# Reshaping a nanobody against a cupin protein

The target is a cupin domain-containing protein from Methanolobus, possibly just one domain of it. The site spans a helical region near its C-terminus, strands near its N-terminus and neighbouring loops.

Target sequence: MKALKNDLPKTMESKELITREAEWGDMHVGYETYKQDSEWEPLHKGLPDDLCQCPHWGYLLKGRMKVKYKDHEETVNAGEAYYMEPGHVPFMEAGTELVEFSPMKEYKETMEVINRNFDLIQAKK

Starting nanobody: QVQLVESGGGLVQAGGSLRLSCGASGTDIRFNNMGWYRQASGKQRELVASITLGGRTNYADSVKGRFTISRDNAKNTVYLQMNSLKPEDTAVYYCKALVVRGGAGFVYWGQGTQVTVSS

Co-folded model of the target and the binder:
Amino acid sequence: MKALKNDLPKTMESKELITREAEWGDMHVGYETYKQDSEWEPLHKGLPDDLCQCPHWGYLLKGRMKVKYKDHEETVNAGEAYYMEPGHVPFMEAGTELVEFSPMKEYKETMEVINRNFDLIQAKK
Amino acid sequence: QVQLVESGGGLVQAGGSLRLSCGASGTDIRFNNMGWYRQASGKQRELVASITLGGRTNYADSVKGRFTISRDNAKNTVYLQMNSLKPEDTAVYYCKALVVRGGAGFVYWGQGTQVTVSS
Repeated sequence: MKALKNDLPKTMESKELITREAEWGDMHVGYETYKQDSEWEPLHKGLPDDLCQCPHWGYLLKGRMKVKYKDHEETVNAGEAYYMEPGHVPFMEAGTELVEFSPMKEYKETMEVINRNFDLIQAKK
Repeated sequence: QVQLVESGGGLVQAGGSLRLSCGASGTDIRFNNMGWYRQASGKQRELVASITLGGRTNYADSVKGRFTISRDNAKNTVYLQMNSLKPEDTAVYYCKALVVRGGAGFVYWGQGTQVTVSS
């Protein structure tokens, strides 16, 4: 099974980002294009150590991604394949383009908390 | 662009049933939290039912045991089965999608479908 970027259906298109997603076997496949800086950190509250425990495997096609761990940080640059270990929070700079693979079970578990945190933040407004 | 289109509303006698549908485009409901809200004339919009991307459901107390939210991922459609309808269920029903991507959240609403329950 294979796809070009445009073979994957869009799941979000905004001035901030474009996402294209599929479920391949037990894996979430995300192709992400960042038009603006993206910061996930505020949405991780309530995860173990307030960090994402879903492992990610990917390749950075353009731009730069910073990955914060409990006691260190890592920078991924264009042209690098990466393994994002459990216990992370990513930050994508504007202009970043990547493809990322994640186990569907862990992805859904993380996104359940992420979505709940967004709702809680919106309710305070 | 994400769009949500509700259908299945109408006039029904008390005790009757309706099934609402929300067809989604520009996103895949498999990866999103989805919900039904309603707004009666002169009142604020309120949650009726929600379903998370992981399949967990939540219901307003006033509809528990009578309403069921479900989804069909292949049709990219969310349903609200409404049984034992009461006049107080009369409202415009709205589909909602929460799309959280890139550290940002986006909330989308449908245009709504009217449900009128006659006594």

Numbering is sequential along each chain and follows no antibody scheme. All structures and effects on binding here are a model's presumably reasonable guesses, not measurements. Each round mutates the reference, the best design so far, and is compared with it.

## The helical face and the adjoining strands

L98S changes a CDR3 leucine that packs on the target's Asn115 and Phe118. When it comes to this mutation, predicted binding gets much worse. Serine gains a hydrogen bond to Asp119 but is probably too small to replace the lost packing.

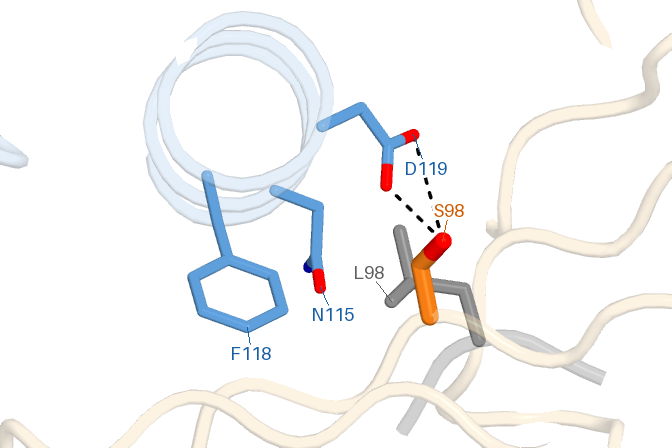
L98S near the target's Asn115, Phe118 and Asp119, with the old side chain gray, the new one orange and target residues blue. Each close-up shows one of several predicted models, with close polar atoms joined by dashes; a bond that most other predictions lack is treated as absent in the text.

L53S alters a CDR2 leucine resting on the target's Lys108, Met111 and Glu112. With it in place, modelled binding is far weaker than for the reference. No reliable pose emerges, perhaps because serine cannot cover this largely nonpolar patch of methionine and side-chain stems.

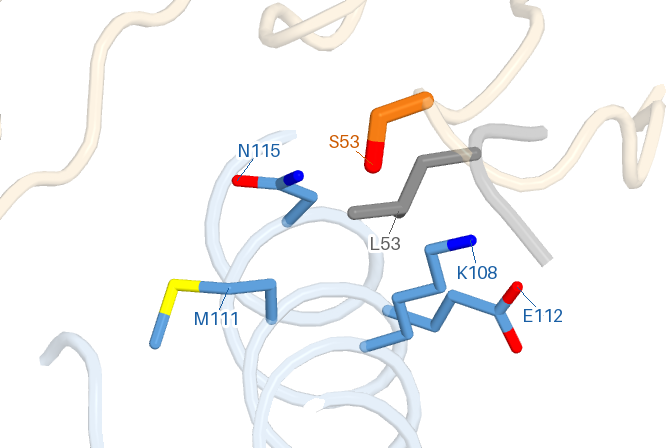
L53S beside the target's Lys108, Met111, Glu112 and Asn115.

T52I replaces a CDR2 threonine that packs on and hydrogen-bonds to the target's Glu112. The bottom line is much poorer predicted binding. The pose becomes uncertain, and isoleucine's lack of a hydroxyl for the glutamate is a likely cause.

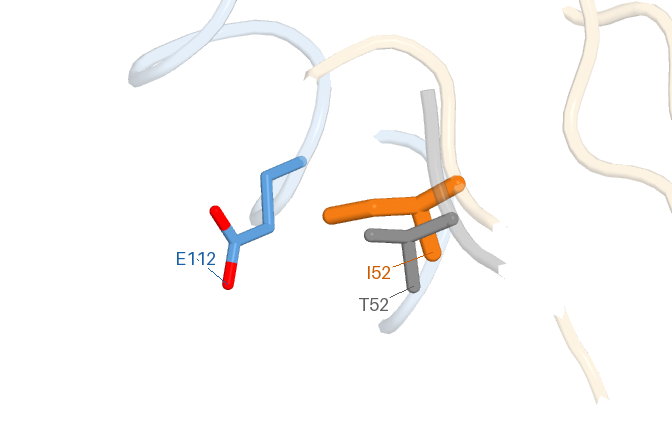
T52I beside the target's Glu112.

F31W enlarges a CDR1 ring that sits against the target's Glu21, Ala22, His28 and Met104. The computed verdict is strongly destabilizing for binding. The model cannot settle on a placement, suggesting that tryptophan fits this niche badly.

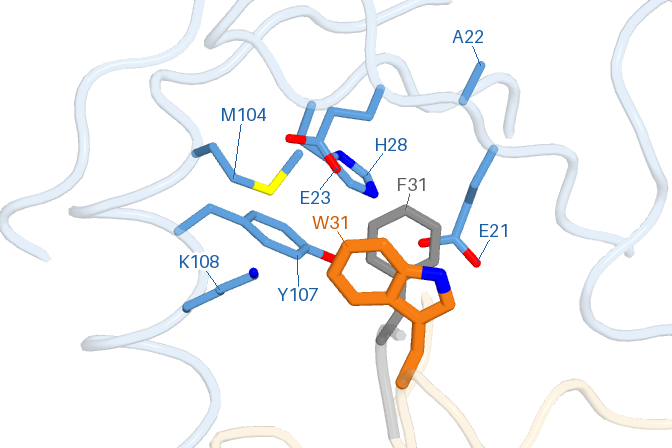
F31W among the target's Glu21, Ala22, Glu23, His28, Met104, Tyr107 and Lys108.

L53D + R101I changes both the leucine on the helix and a CDR3 arginine that packs on the target's Met12, Thr19 and Glu21, forming a salt bridge with the last. Owing to this pair, the complex is expected to weaken greatly. Its geometry is unresolved. An acid near Glu112 or the missing salt bridge could each be responsible.

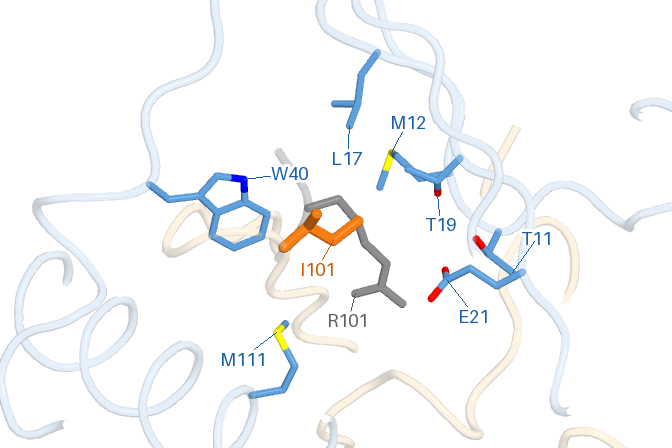
R101I, laid onto the earlier design's pose, with the target's Thr11, Met12, Leu17, Thr19, Glu21, Trp40 and Met111.

## The CDR3 tip and the helix-side contacts

G102S adds a side chain where the nanobody only grazes the target's Leu17, Tyr34 and Ser38 to Trp40. Here, predicted binding gets worse. Serine packs on Tyr34 and Trp40 and hydrogen-bonds to Ser38 and Trp40, but the nanobody's Phe106 loses Glu16 and its Tyr108 loses Met12. The local gain may pull the loop out of position.

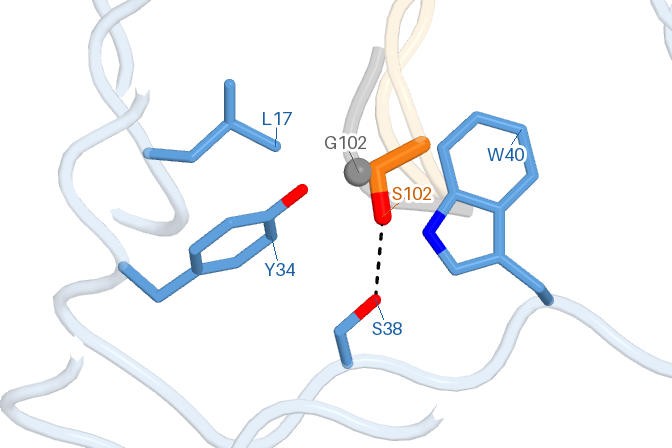
G102S with the target's Leu17, Tyr34, Ser38 and Trp40.

L53M + G103D swaps the leucine on the target's Lys108, Met111 and Glu112, along with a glycine that brushes Glu39, Trp40 and Leu43. With both in place, computed binding is far weaker than for the reference. No dependable pose results. Methionine may fit less well, or aspartate may repel Glu39; the round cannot separate the two.

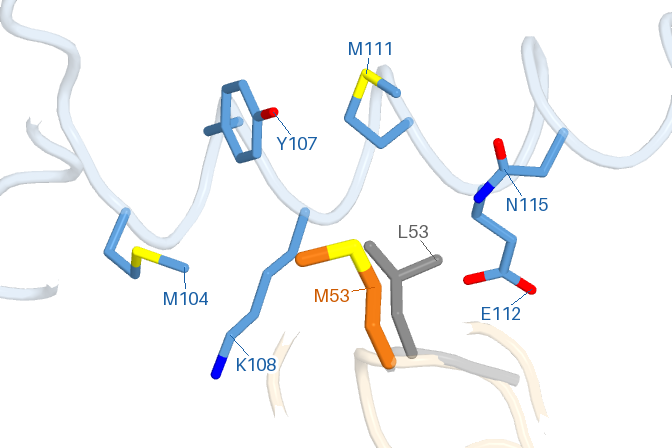
L53M with the target's Met104, Tyr107, Lys108, Met111, Glu112 and Asn115.

F31H returns to the phenylalanine lying against the target's Glu21, Ala22, His28 and Met104. The prediction comes down to much poorer binding. The docking is again uncertain. Histidine is smaller and more polar, so a ring alone seems insufficient.

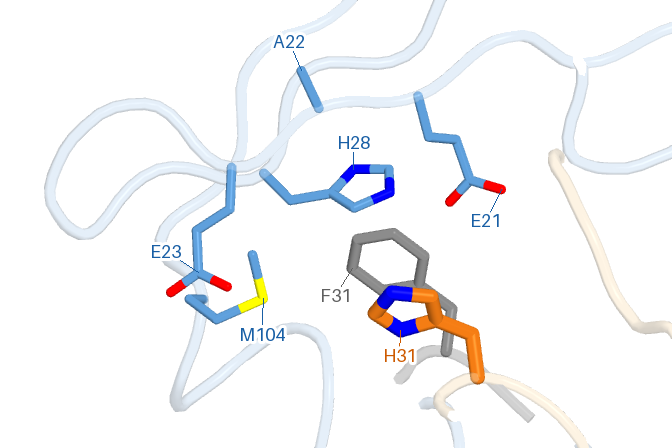
F31H with the target's Glu21, Ala22, Glu23, His28 and Met104.

G54L + V107I changes a CDR2 glycine whose backbone hydrogen-bonds to the target's Glu112, and a CDR3 valine in faint contact with Phe118. The modelled verdict is stabilizing for binding, and this variant becomes the reference. Leu54 trades the hydrogen bond for packing on Lys108, Glu109 and Glu112, while Ile107 packs on Phe118. The nanobody's Val100 loses Asn115. Greater coverage of the helix probably helps, though neither mutation can take sole credit.

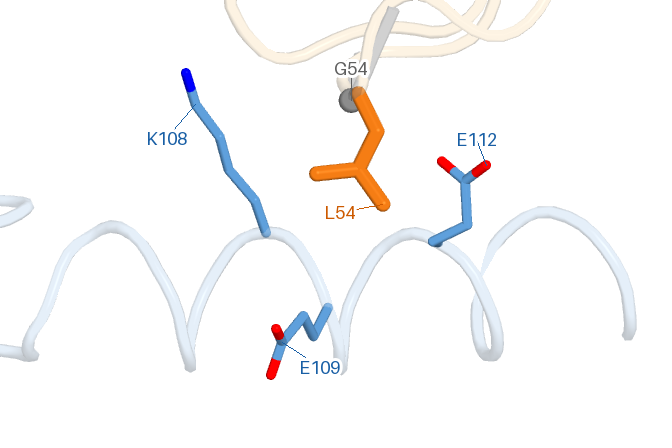
G54L with the target's Lys108, Glu109 and Glu112.

L54Y + R101K alters that new leucine and the arginine paired with the target's Glu21. Owing to these mutations, the modelled complex weakens. Tyr54 keeps Lys108 and Glu109 but loses Glu112. Lys101 retains the arginine's packing and salt bridge, and the nanobody's Val100 gains Met111. The lost Glu112 contact is a plausible cause, but lysine may also contribute.

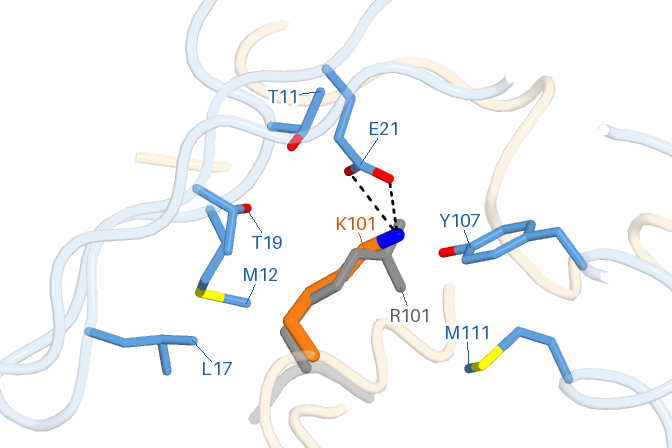
R101K with the target's Thr11, Met12, Leu17, Thr19, Glu21, Tyr107 and Met111.

## Around Asn115 and the His28 niche

N33D puts a charge on a CDR1 residue that, in the reference, packs on and hydrogen-bonds to the target's Asn115. With this change, predicted binding gets better, and the mutation is carried forward. Aspartate makes the same contacts, so they do not explain the gain, although a carboxylate can be a stronger hydrogen-bond acceptor.

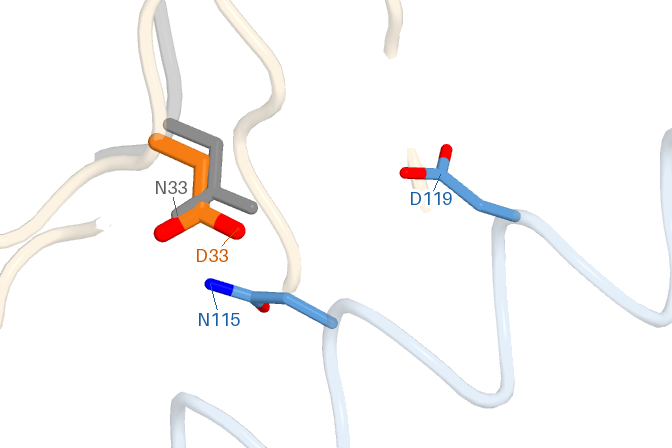
N33D with the target's Asn115 and Asp119.

L98T revisits the leucine on the target's Asn115 and Phe118. With it in place, computed binding is about the same as for the reference, which keeps its leucine. Threonine gives up Phe118 but packs on Asn115 and Asp119 and hydrogen-bonds to the latter. Elsewhere, the nanobody's Ala104 gains Glu16 and its Tyr108 loses Met12. Threonine's methyl may preserve packing that serine could not, though serine was tried in an earlier reference.

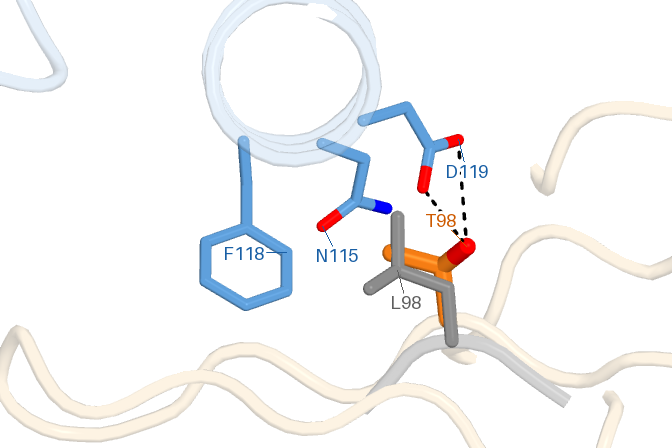
L98T with the target's Asn115, Phe118 and Asp119.

F31S removes the ring from the niche formed by the target's Glu21, Ala22, His28 and Met104. The upshot is poorer predicted binding. Serine only skims Glu21. Although the nanobody's Ala104 gains Glu16, its Thr27 loses a hydrogen bond to Thr11's backbone, Arg30 stops packing on Glu23 and Ile107 leaves Phe118. Phenylalanine seems to fill the niche and steady other contacts too.

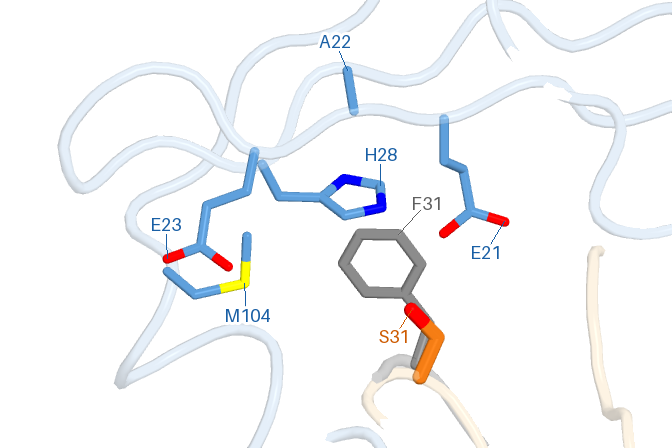
F31S with the target's Glu21, Ala22, Glu23, His28 and Met104.

## The loops around Glu16 and Glu39

G103I places a branched side chain on the glycine that lightly meets the target's Glu39, Trp40 and Leu43. The predicted verdict is strongly destabilizing for binding. Isoleucine packs on Glu16 and Ser38, but the nanobody's Thr27, Ile107 and Tyr108 lose their holds on Thr11, Phe118 and Met12, respectively. The added bulk probably shifts the binder.

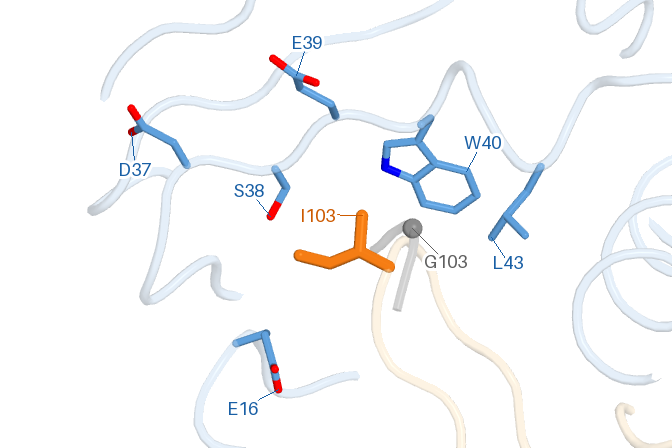
G103I with the target's Glu16, Asp37, Ser38, Glu39, Trp40 and Leu43.

G103W puts a large aromatic side chain at the same lightly engaged glycine. Owing to it, the complex is predicted to weaken sharply. Tryptophan reaches the target's Glu16, Leu17, Tyr34 and Asp37 to Glu39, yet the same distant contacts disappear. This turn may need glycine's small size or backbone freedom more than extra packing.

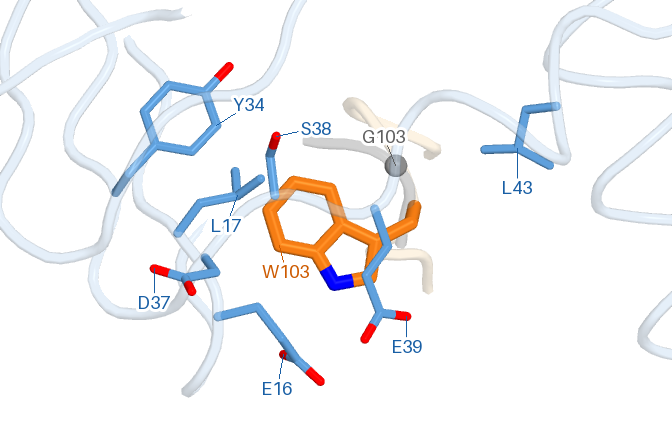
G103W with the target's Glu16, Leu17, Tyr34, Asp37, Ser38, Glu39 and Leu43.

A104I enlarges the next CDR3 residue, an alanine with no lasting target contact. For this mutation, predicted binding gets better, and the variant becomes the reference. Isoleucine packs on the target's Glu16, Gln36 and Glu39. The nanobody's Gly102 gains a backbone-to-backbone hydrogen bond with Glu39, and its Phe106 reaches Leu17. This position apparently has room for a side chain that seats the loop.

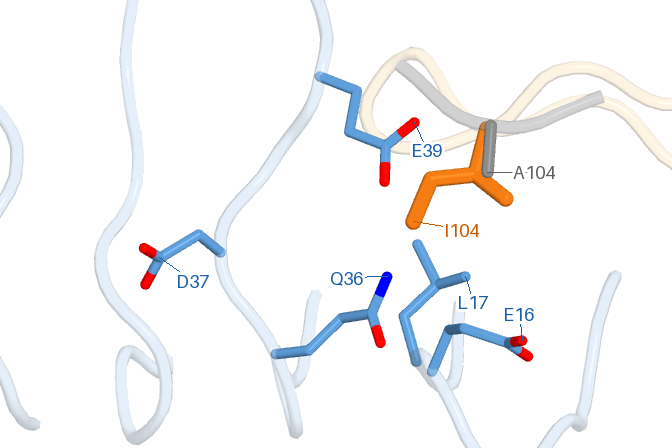
A104I with the target's Glu16, Leu17, Gln36, Asp37 and Glu39.

## The whole interface

The best design carries N33D + G54L + A104I + V107I and is predicted to bind far better than the starting nanobody, with a confidently modelled interface.

Final nanobody: QVQLVESGGGLVQAGGSLRLSCGASGTDIRFNDMGWYRQASGKQRELVASITLLGRTNYADSVKGRFTISRDNAKNTVYLQMNSLKPEDTAVYYCKALVVRGGIGFIYWGQGTQVTVSS

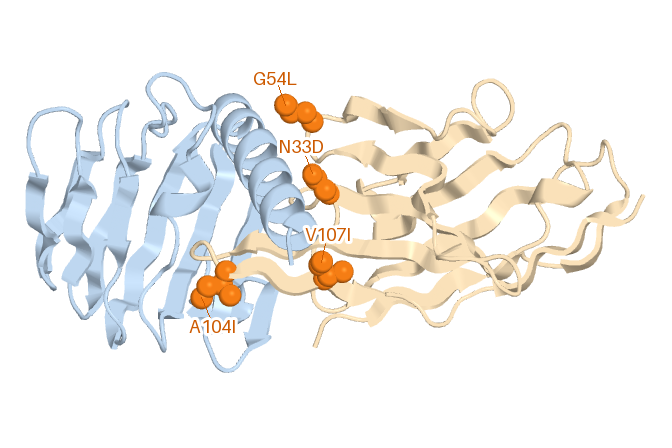
The final complex, with the target pale blue, the nanobody pale orange and side chains that differ from the start as orange spheres.

On the target's helical face, the predictions favor nonpolar cover with well-placed polar partners. The nanobody's Leu53 and Leu54 cover the stretch from Lys108 to Glu112, while Thr52 offers Glu112 a hydroxyl and Arg56 a positive charge. Asp33 meets Asn115, Lys96 pairs with Asp119, and Leu98, Val100 and Ile107 pack on Phe118. Threonine is tolerated at 98.

On the strands, the modelled interface favors phenylalanine at binder position 31, over every substitute tried. The nanobody's Arg30 and Arg101 pair with the target's Glu23 and Glu21, while Val99, Phe106 and Tyr108 cover Met12. Against the loops, the preference is for glycines at 102 and 103, followed by isoleucine at 104.

The predictions argue against serine at 53 or 98, losing the hydroxyl at 52, and adding side chains to the CDR3 glycine pair, where new local contacts come at the cost of established ones elsewhere.